The target is a TF-B3 domain-containing protein from Acereae.

Target sequence, possibly a single domain: MVPHFKISKFLTYSDITSKIALPIEIVEPMIPIMNGKNFVDLKVVDSRDQKWKLRYYTQPNGNQKVLVFTTGWLQFVRAKRLQVGDEFTFSGHQVRAVDGEWEMQYMIQVTRPGFVTFQGQPIIYLYVDYFLRD

Starting antibody Fv, with heavy (HC) and light (LC) chains each numbered sequentially: VH: QVQLVQSGAEVKKPGASVKVSCKASGYTFTDYTIHWVRQAPGQGLEWMGRIIPIIGDTKYAPRLQDRVTMTRDTSTSTVYMELSSLRSEDTAVYYCARFYNLYTDGMDVWGQGTTVTVSS VL: DVVMTQSPLSLPVTLGQPASISCKSSQSLPDDEDWKFVNWFQQRPGQSPRRLIYKISTRASGVPDRFSGSGSGTDFTLKISRVEAEDVGVYYCMQDYQTPYTFGQGTRLEIK

The two are predicted to dock like this:
């Protein structure tokens, strides 16, 4: 009965310069309780278990609402030196908090093709952290 | 009541592999994460990696990345750590430890340890 | 990688006296209301480690109130207000901010 989800998209120029629009098929039970607000701040964990705060909210787009990360997102983009075409993955699963109640643990990861190819396509994808030099 | 019980001591030769088990009881196995930490004789603690049993996600210490594999069996509430291409420097006590989640809760329950001795 | 450096590595203490163990991280660790990434463990002779302190200053269940943790940025401290015979062992700090999670070298506390 524990719900979990996993979604992916390739980053666009708009995603790395402004805010990331998430795929529309995000499962409704996985959407955070907005409690009457247009947003909630999520604690997410990256591929090195490093922790980030990202604002997750809905905004109008014609007759539909779009789910986006805004505040904190560009800090993540800069820290990881993300590029157009990197593959962003957002996932969530339930965990126990210290008080014994359930909470969602959110994870993000970004991957980039390695140098090995087959028929002109990458066959190995690496976490973007592999390409950092600090 | 919450326990992590590990498999027994192992003696191995260089170049072999070892697989240590860690069986959880007294709590819902898939609600928490399991970490592995080792301690060479007379030395400090070294984090080896962790697994999230509900989704099977793993992360390994870079020094061990190419030699360590962690798996789980949810039907038996057991995590396994396999270390290949053993060297004498891998002689250590290997611990599994439970973590509430990835945010900040630390390792609240530890297994009893499994001694792995690598000698020629 | 974040390196955790403990001092002292050996700490002889007279029974009933205070003890203080320092842990310094190689980079500043985030610290806010929700996120604190320093933990302390005790390992008694012949035993598995046990958690003493998590989130810098929160005592684990069953840990006596003579143990306390503090610090921020790069500097963290474990204090024992009155050392008892059962406190003999090795104490480790650990960061869980990012992988690989890393421990300090350990501080051996002994009764002199």
């Amino acid at each position: 009965m524990v719900p979990h989800f996993k979604i992916s998209k390739f980053l666009t120029y708009s995603d790395i310069t402004s805010k990331i629009a998430l795929p529309i098929e995000i499962v409704e039970p996985m959407i955070p309780i907005m409690n009457g607000k247009n947003f909630v701040d999520l604690k997410v964990v990256d591929s090195r278990d490093q922790k980030w705060k990202l604002r997750y909210y809905t905004q109008p787009n014609g007759n539909q609402k779009v789910l986006v990360f805004t505040t904190g997102w560009l800090q993540f983009v800069r820290a990881k030196r993300l590029q157009v075409g990197d593959e962003f993955t957002f996932s969530g699963h339930q965990v126990r908090a210290v008080d014994g109640e359930w909470e969602m643990q959110y994870m993000i990861q970004v991957t980039r093709p390695g140098f090995v190819t087959f028929q002109g396509q990458p066959i190995i994808y690496l976490y973007v952290d592999y390409f950092l030099r600090d | 009541q919450v326990q992590l019980v590990q498999s027994g001591a192992e003696v191995k030769k260089p170049g072999a592999s070892v697989k240590v088990s860690c069986k959880a009881s007294g709590y819902t196995f898939t609600d928490y994460t399991i970490h592995w930490v080792r301690q060479a004789p007379g030395q400090g603690l070294e984090w080896m990696g962790r697994i999230i049993p509900i989704i099977g996600d793993t992360k390994y210490a870079p020094r061990l990345q190419d030699r360590v594999t962690m798996t789980r069996d949810t039907s038996t509430s057991t995590v396994y750590m396999e270390l290949s291409s053993l060297r004498s420097e891998d002689t250590a006590v290997y611990y599994c430890a439970r973590f509430y989640n990835l945010y900040t809760d630390g390792m609240d329950v530890w297994g009893q340890g499994t001694t792995v001795t690598v000698s020629s | 990688d974040v390196v955790m450096t403990q001092s002292p590595l050996s700490l002889p203490v007279t029974l009933g006296q205070p003890a203080s163990i320092s842990c310094k991280s190689s980079q500043s660790l985030p610290d806010d209301e929700d996120w604190k990434f320093v933990n302390w463990f005790q390992q008694r002779p012949g035993q598995s480690p046990r958690r003493l302190i998590y989130k810098i200053s929160t005592r684990a269940s069953g840990v006596p109130d003579r143990f306390s943790g503090s610090g921020s940025g790069t500097d963290f401290t474990l204090k024992i207000s009155r050392v008892e015979a059962e406190d003999v062992g090795v104490y480790y700090c650990m960061q869980d901010y990012q992988t690989p999670y890393t421990f300090g070298q350990g501080t051996r506390l002994e009764i002199k």

Every structure described here, and every gain, loss or lack of change in binding, is computed rather than measured.

## LC T99Y

LC T99Y, in CDR-L3, reduces predicted binding relative to the starting design, the first incumbent. Thr99 lies against target Arg48 and Asp49 and hydrogen-bonds to Arg48 through both backbone and side chain. The mutant cannot be placed reliably, but tyrosine is probably too bulky for such a close approach.

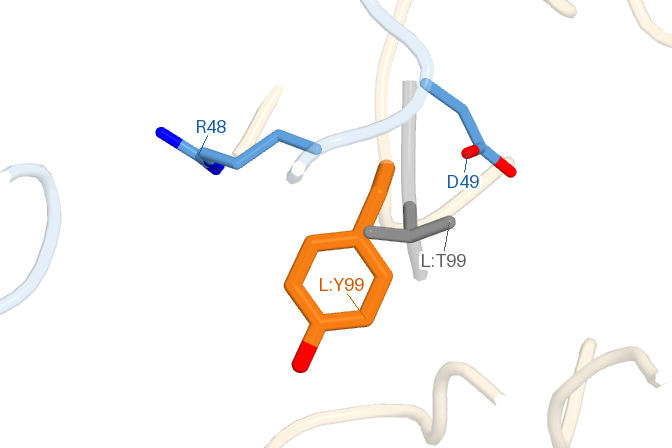
LC T99Y, with the old side chain gray, the new one orange, and target Arg48 and Asp49 blue. The close-ups each come from a single predicted structure, whose polar contacts are dashed; the description keeps to bonds found in a majority of the models.

## LC Y97R

The calculation disfavors LC Y97R. Tyr97, also in CDR-L3, rests against target Gln50 and hydrogen-bonds to it. Arginine can donate hydrogen bonds too, but may lack the shape that the flat ring provides. No dependable model of the mutant complex is available to confirm this.

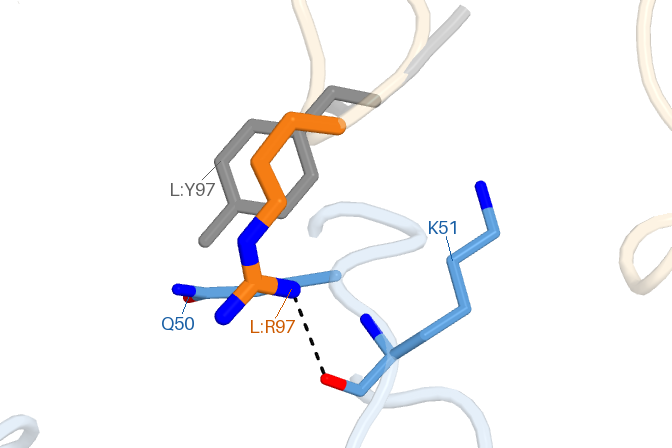
LC Y97R beside target Gln50 and Lys51.

## HC L102M

Predicted affinity decreases with HC L102M. In CDR-H3, Leu102 contacts target Val45, Asp49 and Gln105, and its backbone hydrogen-bonds to Gln105. Methionine remains hydrophobic but is unbranched and more flexible, so it may seat less firmly, although its position is uncertain.

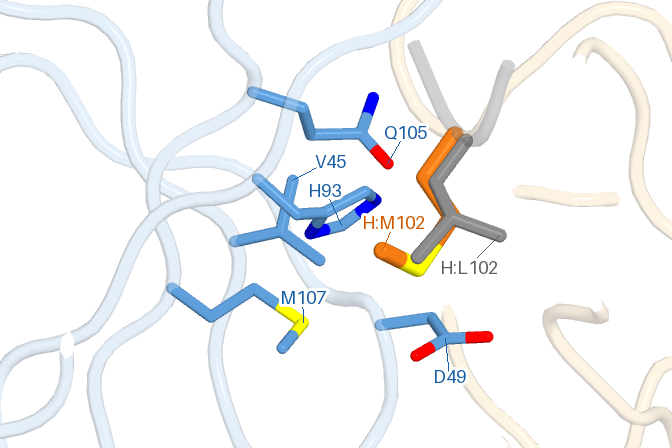
HC L102M among target Val45, Asp49, His93, Gln105 and Met107.

## HC D57T

HC D57T, in CDR-H2, lowers predicted affinity. Asp57 only grazes target Met107, and the mutant has no trustworthy binding geometry. The substitution removes a negative charge and adds a branch near the backbone, but the contacts do not explain the loss.

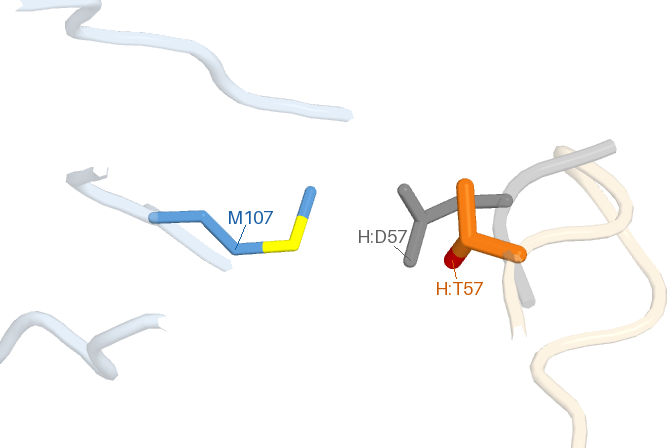
HC D57T near target Met107.

## LC T99W

With LC T99W, predicted binding is greatly reduced. Tryptophan replaces the small threonine that fits against target Arg48 and Asp49, and no reliable complex emerges. It fares worse than tyrosine did, which suggests that the penalty here grows with ring size.

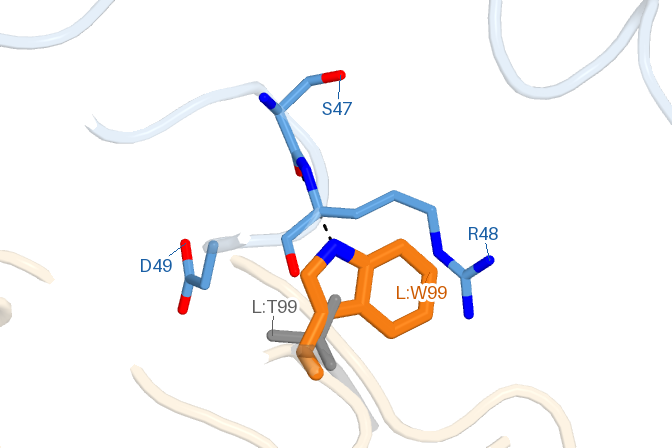
LC T99W alongside target Ser47, Arg48 and Asp49.

## HC R50K

HC R50K is disfavored by the calculation. Arg50 of CDR-H2 forms a salt bridge with target Asp49. Lysine keeps the charge, so the reach and forked hydrogen-bonding geometry of arginine may be what matters. How the mutant sits is unresolved.

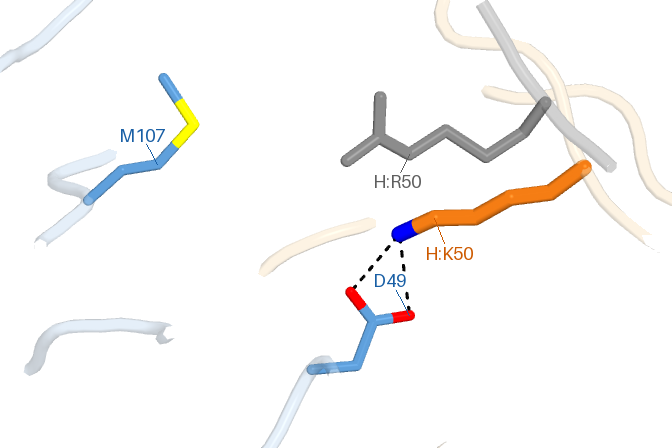
HC R50K with target Asp49 and Met107.

## HC I54G

HC I54G improves predicted binding, and this mutant becomes the incumbent. Ile54 in CDR-H2 leans on target Val2 and His93, whereas glycine makes no consistent contact at this stage. Lost packing does not itself explain a gain. Possibly glycine relieves crowding or lets the loop bend more comfortably.

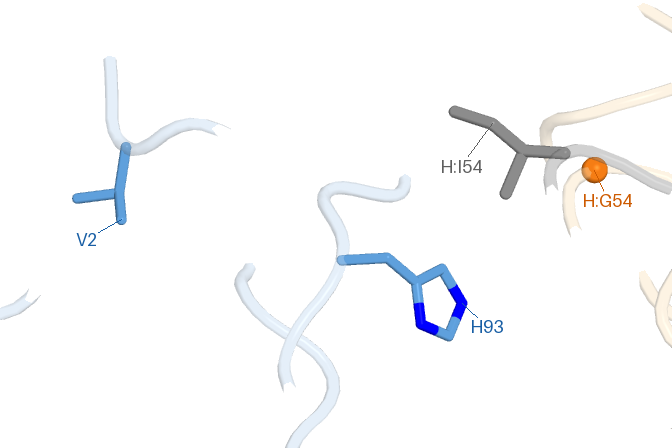
HC I54G next to target Val2 and His93.

## HC Y100R

Predicted affinity increases greatly with HC Y100R, which joins I54G in the incumbent. Tyr100 in CDR-H3 sits against target Val98, which arginine only brushes.

The larger changes are next door. HC Asn101 leaves target Val95, settles against Asp49 and hydrogen-bonds to Lys51 through both backbone and side chain. HC Leu102 meanwhile loses target Val45 and Asp49. The benefit therefore seems to come from a rearranged loop more than from any contact of the arginine itself.

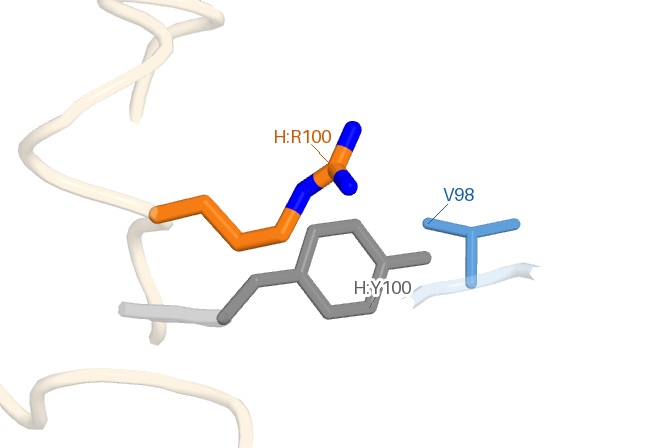
HC Y100R beside target Val98.

## HC L102V

HC L102V sharply reduces predicted binding. In the incumbent, Leu102 touches target Gln105. Valine keeps that contact and adds target Val45, Asp49 and a backbone hydrogen bond to Lys51, while HC Arg100 and Tyr103 also gain contacts.

However, the binder shifts, and HC Asn101 trades target Asp49 and Lys51 for a hydrogen bond to Glu103. The shorter, beta-branched side chain appears to undo the loop arrangement that came with Y100R.

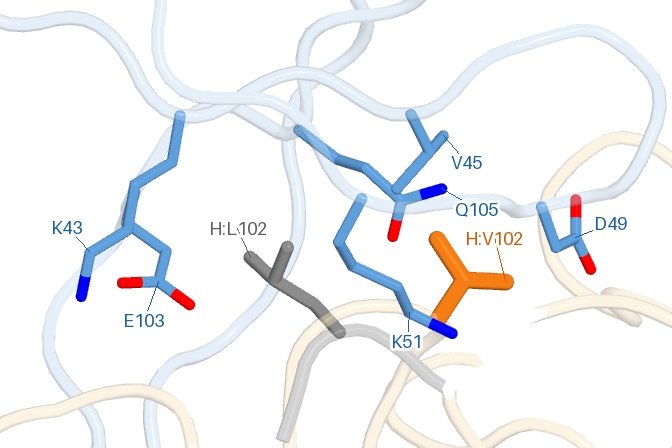
HC L102V amid target Lys43, Val45, Asp49, Lys51, Glu103 and Gln105.

## LC T99W in the I54G+Y100R background

Repeated on the HC I54G+Y100R incumbent, LC T99W is again strongly disfavored by the calculation. Thr99 still has its backbone hydrogen bonds to target Arg48 and its packing with Arg48 and Asp49, and the mutant again lacks a reliable placement. The HC substitutions apparently make no extra room here.

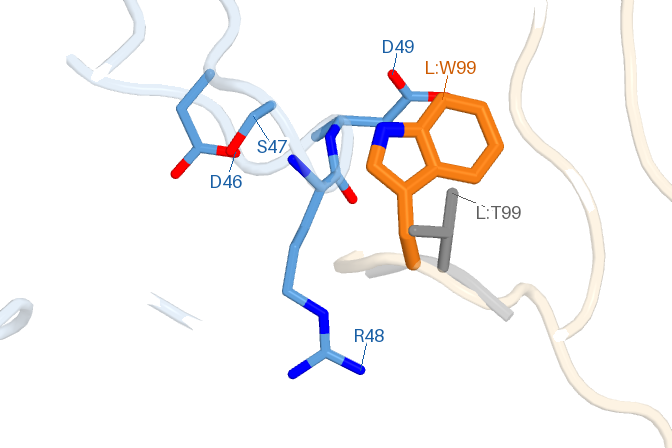
The LC T99W mutant laid onto the earlier design's pose, with target Asp46, Ser47, Arg48 and Asp49.

## HC N101L

The calculation favors HC N101L, and it is carried forward. Leucine gives up the asparagine side chain's hydrogen bond to target Lys51 but keeps the backbone one, and its packing extends from Asp49 to Val45 and Gln105. HC Ile52 also picks up target Met107.

Covering this patch with a nonpolar side chain seems worth more than the lost polar bond. Val102 makes the same contacts in the disfavored HC L102V mutant, so it probably matters which loop position supplies them.

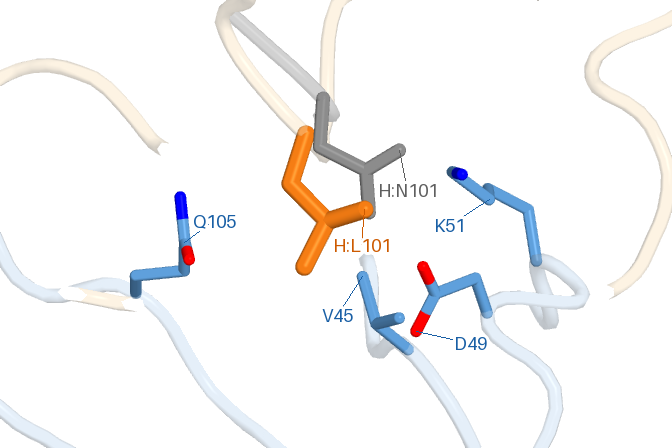
HC N101L with target Val45, Asp49, Lys51 and Gln105.

## HC L102Q

Predicted binding is essentially unchanged by HC L102Q, so the incumbent keeps leucine. Leu102 now lies against target Lys43, while glutamine contacts Gln105 instead. With HC Leu101 covering target Val45, position 102 may have little need to be hydrophobic.

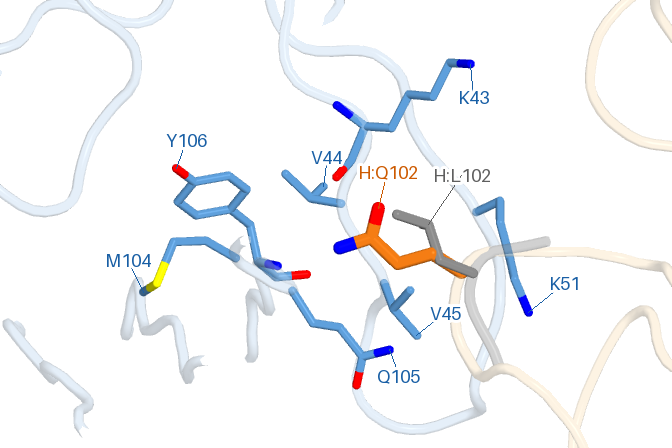
HC L102Q near target residues including Lys43, Val45 and Gln105.

## HC D31Y

HC D31Y, in CDR-H1, leaves predicted affinity about level and is not retained. Asp31 touches target Arg96 and hydrogen-bonds to its backbone. Tyrosine instead spreads over target Val95, Ala97, Val98 and Glu103, hydrogen-bonding to the last, while HC Thr28 meets Arg96.

In exchange, HC Thr30 loses target Val2, and HC Ile52 loses target His93. A backbone hydrogen bond that HC Gly54 by now makes with Val2 also disappears. The gains and losses plausibly cancel.

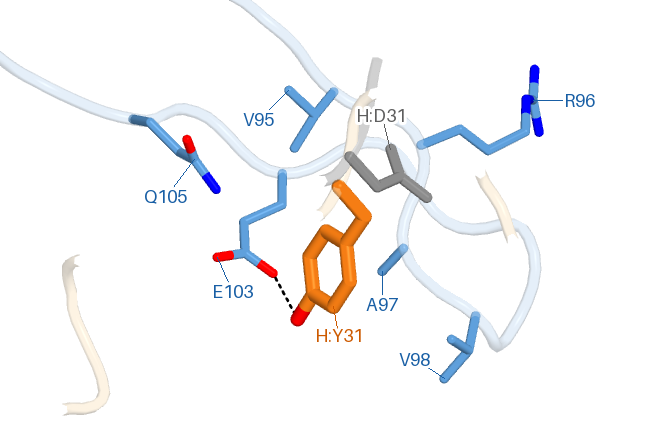
HC D31Y with target Val95, Arg96, Ala97, Val98, Glu103 and Gln105.

## HC K59Y

With HC K59Y, predicted affinity decreases. Lys59 of CDR-H2 rests on target Ser47 and hydrogen-bonds to Tyr127, whereas tyrosine merely skims Ser47 and Arg48. HC Asp57 takes over the bond to Tyr127 and HC Arg100 reaches target Arg96 and Ala97, but the same Val2 and His93 contacts are lost as with D31Y. A rigid ring seems a poor replacement for the flexible lysine.

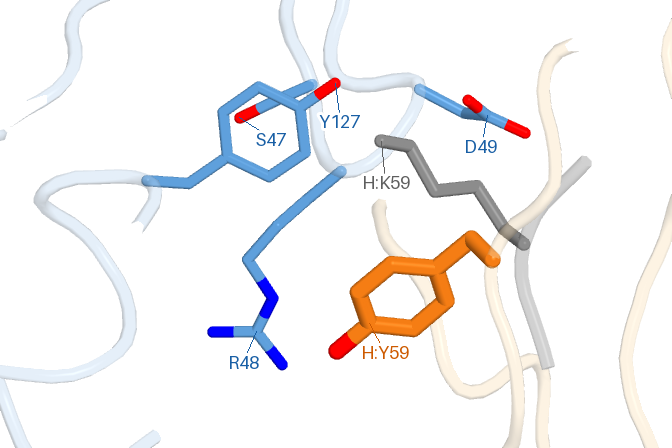
HC K59Y beside target Ser47, Arg48, Asp49 and Tyr127.

## HC L101G

HC L101G causes a large decrease in predicted affinity. Leucine's packing with target Val45, Asp49 and Gln105 and its backbone bond to Lys51 give way to faint contact with Val95 and Gln105. The binder shifts, pulling HC Thr30 off target Val2 and HC Ile52 off target His93 and Met107.

A new salt bridge from HC Arg100 to target Glu103 and contacts from HC Leu102 to target Gln105 do not compensate. This suggests that Leu101 helps position the whole HC.

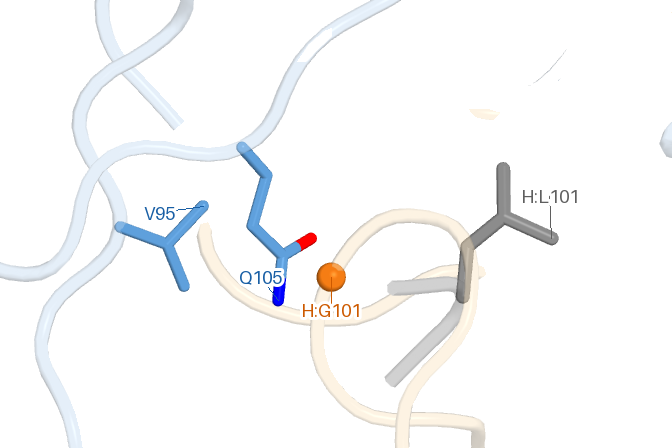
HC L101G with target Val95 and Gln105, the old binder laid onto the new pose.

## The resulting design and the target's preferences

The best design overall is HC I54G+Y100R+N101L, with predicted binding greatly improved over the start.

Final sequence: VH: QVQLVQSGAEVKKPGASVKVSCKASGYTFTDYTIHWVRQAPGQGLEWMGRIIPGIGDTKYAPRLQDRVTMTRDTSTSTVYMELSSLRSEDTAVYYCARFRLLYTDGMDVWGQGTTVTVSS VL: DVVMTQSPLSLPVTLGQPASISCKSSQSLPDDEDWKFVNWFQQRPGQSPRRLIYKISTRASGVPDRFSGSGSGTDFTLKISRVEAEDVGVYYCMQDYQTPYTFGQGTRLEIK

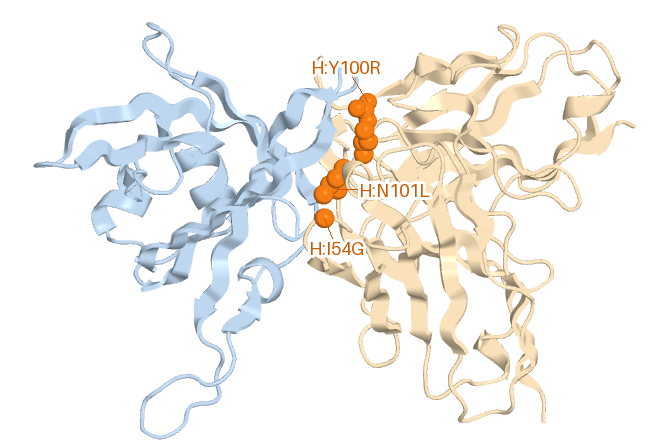
The final complex, with the target pale blue, the binder pale orange and the side chains that differ from the start as orange spheres.

The predictions favor an interface centered on target Arg48 through Lys53. Target Asp49 pairs with HC Arg50 and LC Tyr101, Arg48 with the small LC Thr99, and Gln50 with LC Tyr97 and Gln98. LC Asp32, Asp34 and Trp35 offer acidic and aromatic partners to the target's lysines, though none of the three is varied here.

On the HC, the calculation prefers leucine at 101 over target Val45, arginine rather than tyrosine at 100, and glycine at 54 near target Val2, with Asp57 and Lys59 retained. In that setting, tyrosine at 31 or glutamine at 102 is tolerated.

The predictions argue against large rings at LC 99, arginine at LC 97, lysine at HC 50 and glycine at HC 101, and against methionine or valine at HC 102 in the backgrounds tried. Extra contacts at one position need not improve predicted binding when they displace contacts elsewhere.